The target was cytidine deaminase from Thermoprotei: MDELIEKAIKLAKDYLKNSYSPYSGVKVTSVAITSSGEMFTGVNVENSSYGLSMCAERVAIFKAVSEGHRDIKTVVIVSNRAGFTYPCGACLQVMSEFNVETVVVTSPNGEVRVHRLSELFPMPFKLK

The starting antibody Fv, with heavy and light chains each numbered sequentially, was: VH: QITLKESGPTLVKPTQTLTLTCTVSGFSLTKYAVHWIRQPPGKALEWLGVIYQNDDKKYNAAFMSRLTITKDNSKNQVVLTMNNMDPVDTATYYCARQPSITSPLDYWGQGTLVTVSS VL: DIQMTQSPSSLSASVGDRVTITCKASQDVFFFVAWYQQKPGKAPKLLIYEAEKLQTGVPDRFSGSGYGTDFTFTISSLQPEDIATYFCQQNLTSPLTFGQGTKLEIK

All structures and outcomes here are computed predictions, and none has been measured experimentally.

## Variant 1: light F30V

The light F30V variant was predicted to bind less strongly than the starting design, which remained the incumbent. In CDR-L1, F30 had rested against target strand residues V112 and V114. The variant could not be placed reliably on the target, but valine may be too short to cover this hydrophobic patch.

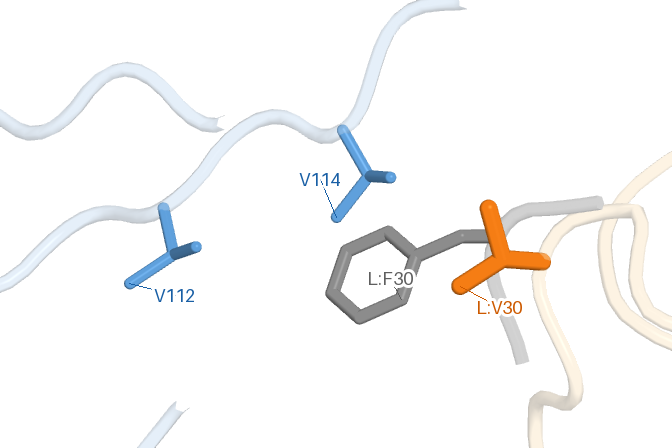
Light F30V beside target V112 and V114, with the old side chain gray, the new one orange and target residues blue. Dashes in these pictures mark polar contacts in a single prediction; the text goes by what most predictions agree on, which may be fewer bonds.

## Variant 2: heavy K58R and light E52K

With heavy K58R and light E52K in place, the antibody was expected to bind worse. Heavy K58 in CDR-H2 had formed a salt bridge with target E3, and light E52 in CDR-L2 had formed one with target R116. The new geometry was uncertain. A lysine facing target R116 could turn attraction into repulsion, although this variant did not separate the replacements.

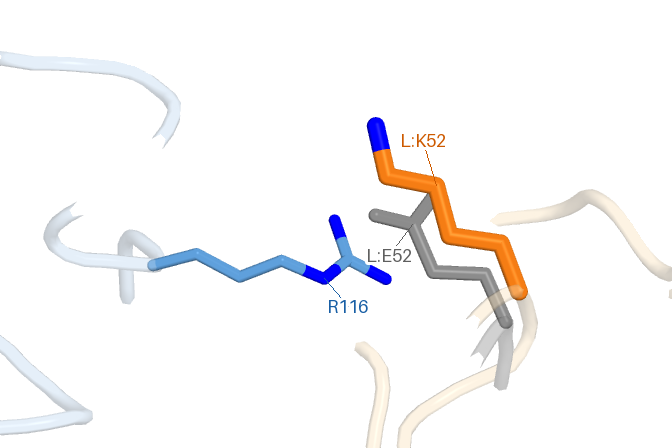
Light E52K beside target R116.

## Variant 3: light F30L

Light F30L gave a worse predicted binder. No dependable structure showed whether leucine kept the contacts with target V112 and V114. Since both leucine and valine fell short, hydrophobicity alone seemed insufficient, and the patch may prefer a broad aromatic ring.

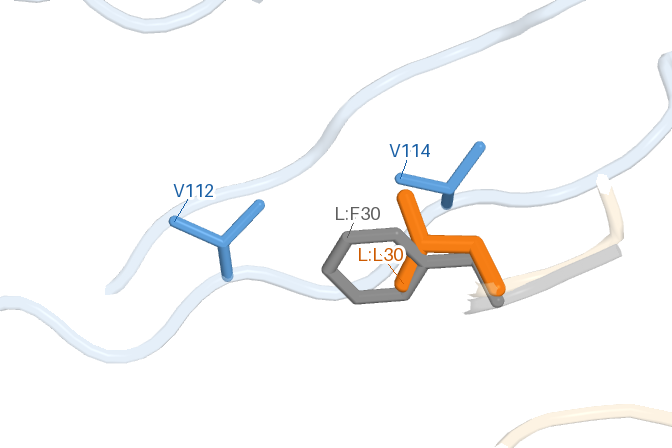
Light F30L, overlaid on the incumbent's pose, with target V112 and V114.

## Variant 4: heavy S100F

The heavy S100F variant was modelled as binding less strongly than the incumbent. This CDR-H3 serine had only grazed target loop residue S35, and the position of the phenylalanine was unresolved. One possible explanation is that the site had too little room for a bulky ring.

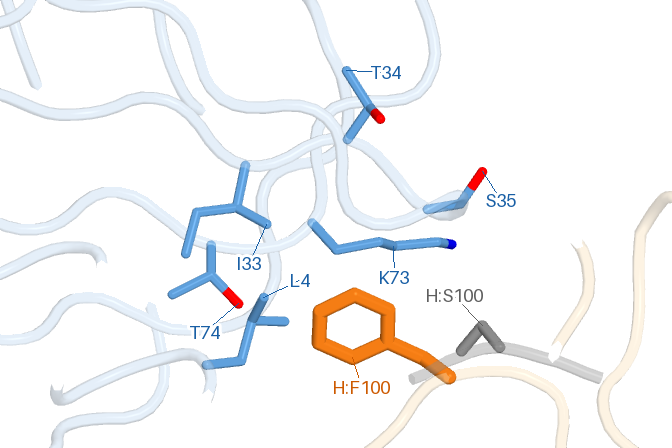
Heavy S100F among target L4, I33, T34, S35, K73 and T74.

## Variant 5: light F31R and E52Q

With light F31R and E52Q, the antibody was expected to bind far worse. Light F31 had lain along target V114, H115 and R116, while light E52 paired with the charge of that arginine. The variant had no reliable binding geometry. Removing a ring and an acid while adding positive charge near target R116 probably harmed both packing and electrostatics, but neither replacement was tested alone.

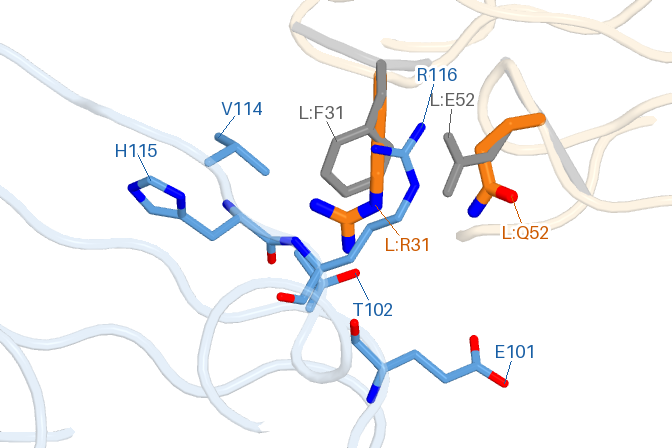
Light F31R and E52Q, overlaid on the incumbent's pose, with target E101, T102, V114, H115 and R116.

## Variant 6: heavy T102P and light L96K

Heavy T102P with light L96K gave a better predicted binder, and both were carried forward. In CDR-L3, L96 had made no persistent contact, whereas lysine formed salt bridges with target D2 and E3. In CDR-H3, threonine had touched target M1, and proline instead met target I5.

Heavy Y52 also gained a hydrogen bond to target E3, while light F32 and L92 lost interactions with target M1. Matching the target's acidic N-terminal residues with a positive charge was a likely benefit, although the gain belonged to the pair.

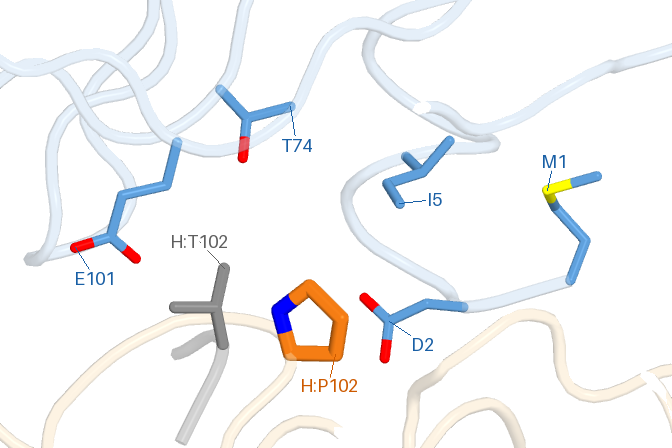
Heavy T102P with target M1, D2, I5, T74 and E101.

## Variant 7: light K53N

The light K53N variant was predicted to bind more strongly and became the incumbent. The CDR-L2 lysine had formed a salt bridge with target E101, and asparagine made no lasting contact, so the local change did not explain the gain. Elsewhere, heavy Y52 shifted its hydrogen bond from target E3 to D2, heavy N54 met target M1, and heavy P102 left target I5. The benefit may have come from this resettling around the target's N-terminus.

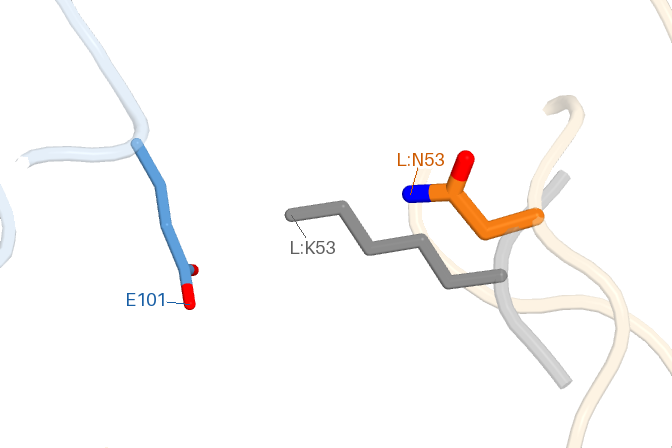
Light K53N beside target E101.

## Variant 8: heavy K58R

With heavy K58R alone, the antibody was expected to bind worse. The incumbent's lysine lay against target D2, whereas arginine formed a salt bridge with target E3. Despite some new contacts elsewhere, heavy Y52 lost its hold on target M1 and D2. Preserving the charge was thus not enough, perhaps because the larger group disturbed its neighbors.

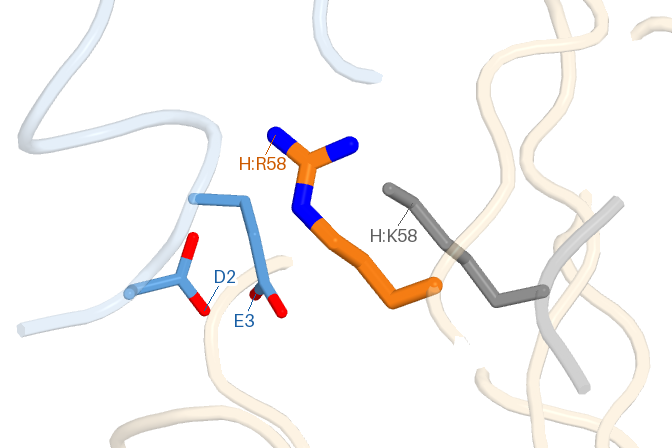
Heavy K58R beside target D2 and E3.

## Variant 9: heavy D56S and light N53K

Heavy D56S with light N53K gave a far worse predicted binder. In CDR-H2, D56 had hydrogen-bonded to the backbone of target M1, and serine did not maintain that contact. The restored light K53 only brushed target R116, and heavy Y52 again parted from target M1 and D2. The reversion undid an earlier gain, so the loss could not be assigned to heavy D56S alone.

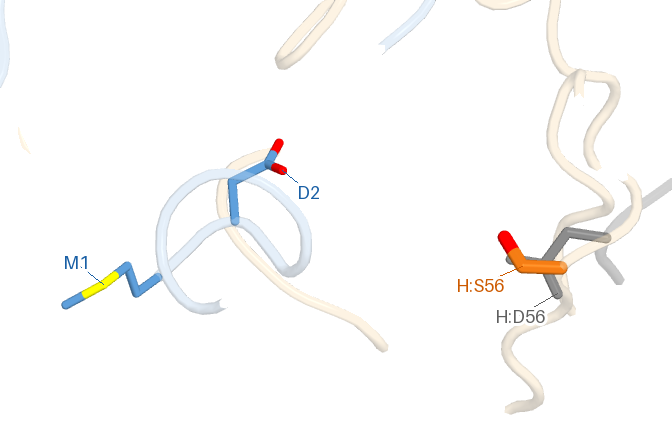
Heavy D56S beside target M1 and D2.

## Variant 10: light S94A

The light S94A variant was computed to bind far less strongly than the incumbent. This CDR-L3 serine had hydrogen-bonded to target D2 through both backbone and side chain, while alanine made no stable contact. Heavy K58 paired with target E3, and heavy Y52 lost target M1 and D2. The small hydroxyl probably helped hold target D2 where both antibody chains could reach it.

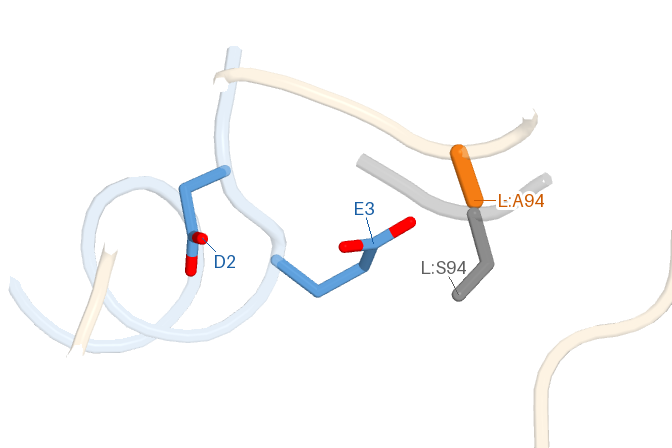
Light S94A beside target D2 and E3.

## Variant 11: light K96Y

With light K96Y in place, the antibody was expected to bind far worse. The lysine's salt bridge with target D2 gave way to a glancing contact between tyrosine and target M1, and heavy Y52 disengaged from both residues. Together with variant 6, this suggested that light position 96 was better served by a positive charge than by neutral bulk.

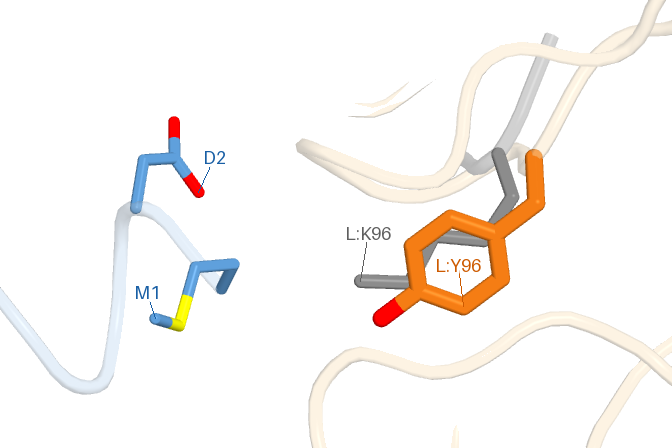
Light K96Y beside target M1 and D2.

## Variant 12: heavy Y52R

Heavy Y52R gave a worse predicted binder. The CDR-H2 tyrosine had pressed against target M1 and D2 and hydrogen-bonded to the latter, whereas arginine scarcely reached target E3. Heavy N54 and D56 also lost contact with target M1. Even beside acidic residues, a positive charge apparently could not substitute for a well-placed ring and hydroxyl.

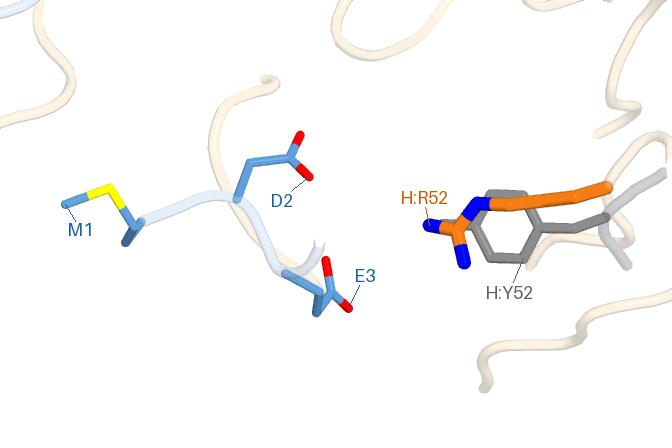
Heavy Y52R with target M1, D2 and E3.

## Variant 13: heavy P102E

The heavy P102E variant was predicted to bind more strongly than the incumbent and replaced it. Proline no longer made a consistent contact, and glutamate only skimmed target L4, I5 and K73. However, neighboring heavy I101 gained packing against target I33 and S35 and a backbone hydrogen bond to target K73. The benefit was probably indirect: removing proline may have freed CDR-H3 to settle, with the acid drawn toward target K73.

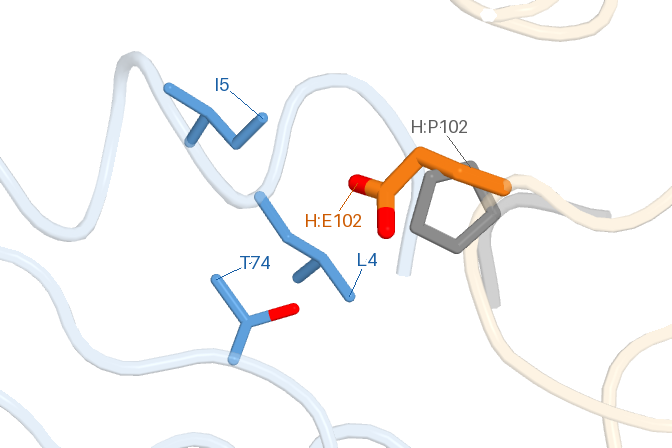
Heavy P102E with target L4, I5 and T74.

## Variant 14: light E50W

With light E50W, the antibody was expected to bind far worse. This CDR-L2 glutamate had formed a salt bridge with target K73, despite lying near the like charge of target E101. Tryptophan lay against target E101 and kept the backbone hydrogen bond to target R116, but the salt bridge vanished, as did hydrogen bonds from heavy S100 and I101 to target K73. Holding that lysine appeared to matter more than relieving the repulsion.

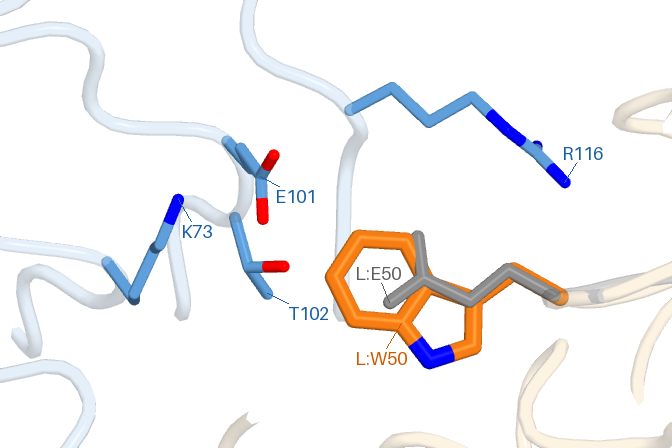
Light E50W with target K73, E101, T102 and R116.

## Best design and target preferences

Variant 13 was the best design and was predicted to bind far better than the start. It carried heavy T102E, light K53N and light L96K: VH: QITLKESGPTLVKPTQTLTLTCTVSGFSLTKYAVHWIRQPPGKALEWLGVIYQNDDKKYNAAFMSRLTITKDNSKNQVVLTMNNMDPVDTATYYCARQPSIESPLDYWGQGTLVTVSS VL: DIQMTQSPSSLSASVGDRVTITCKASQDVFFFVAWYQQKPGKAPKLLIYEAENLQTGVPDRFSGSGYGTDFTFTISSLQPEDIATYFCQQNLTSPKTFGQGTKLEIK

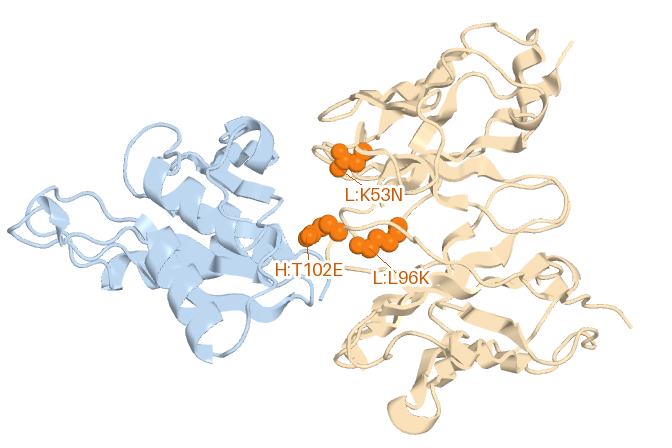
The final complex, with the target pale blue, the antibody pale orange and side chains that differ from the start as orange spheres.

The predictions favored a polar network around target M1 and D2, with a positive charge at light K96, a hydroxyl at light S94 and a hydrogen-bonding ring at heavy Y52, supported by heavy D56 and K58. Along the target strand from V112 to R116, they favored an aromatic ring at light F30 and, on evidence from paired replacements only, a ring at light F31 and an acid at light E52. Around target S35 and K73, they favored acidic light E50, small polar heavy S100 and hydrophobic heavy I101, with glutamate preferred to proline at heavy 102.

They disfavored smaller aliphatic residues at light 30, bulky rings at heavy 100, light 50 or light 96, arginine at heavy 52 or 58, and lysine at light 53. Overall, the predictions favored preserving the networks around target D2 and K73 over adding an isolated contact.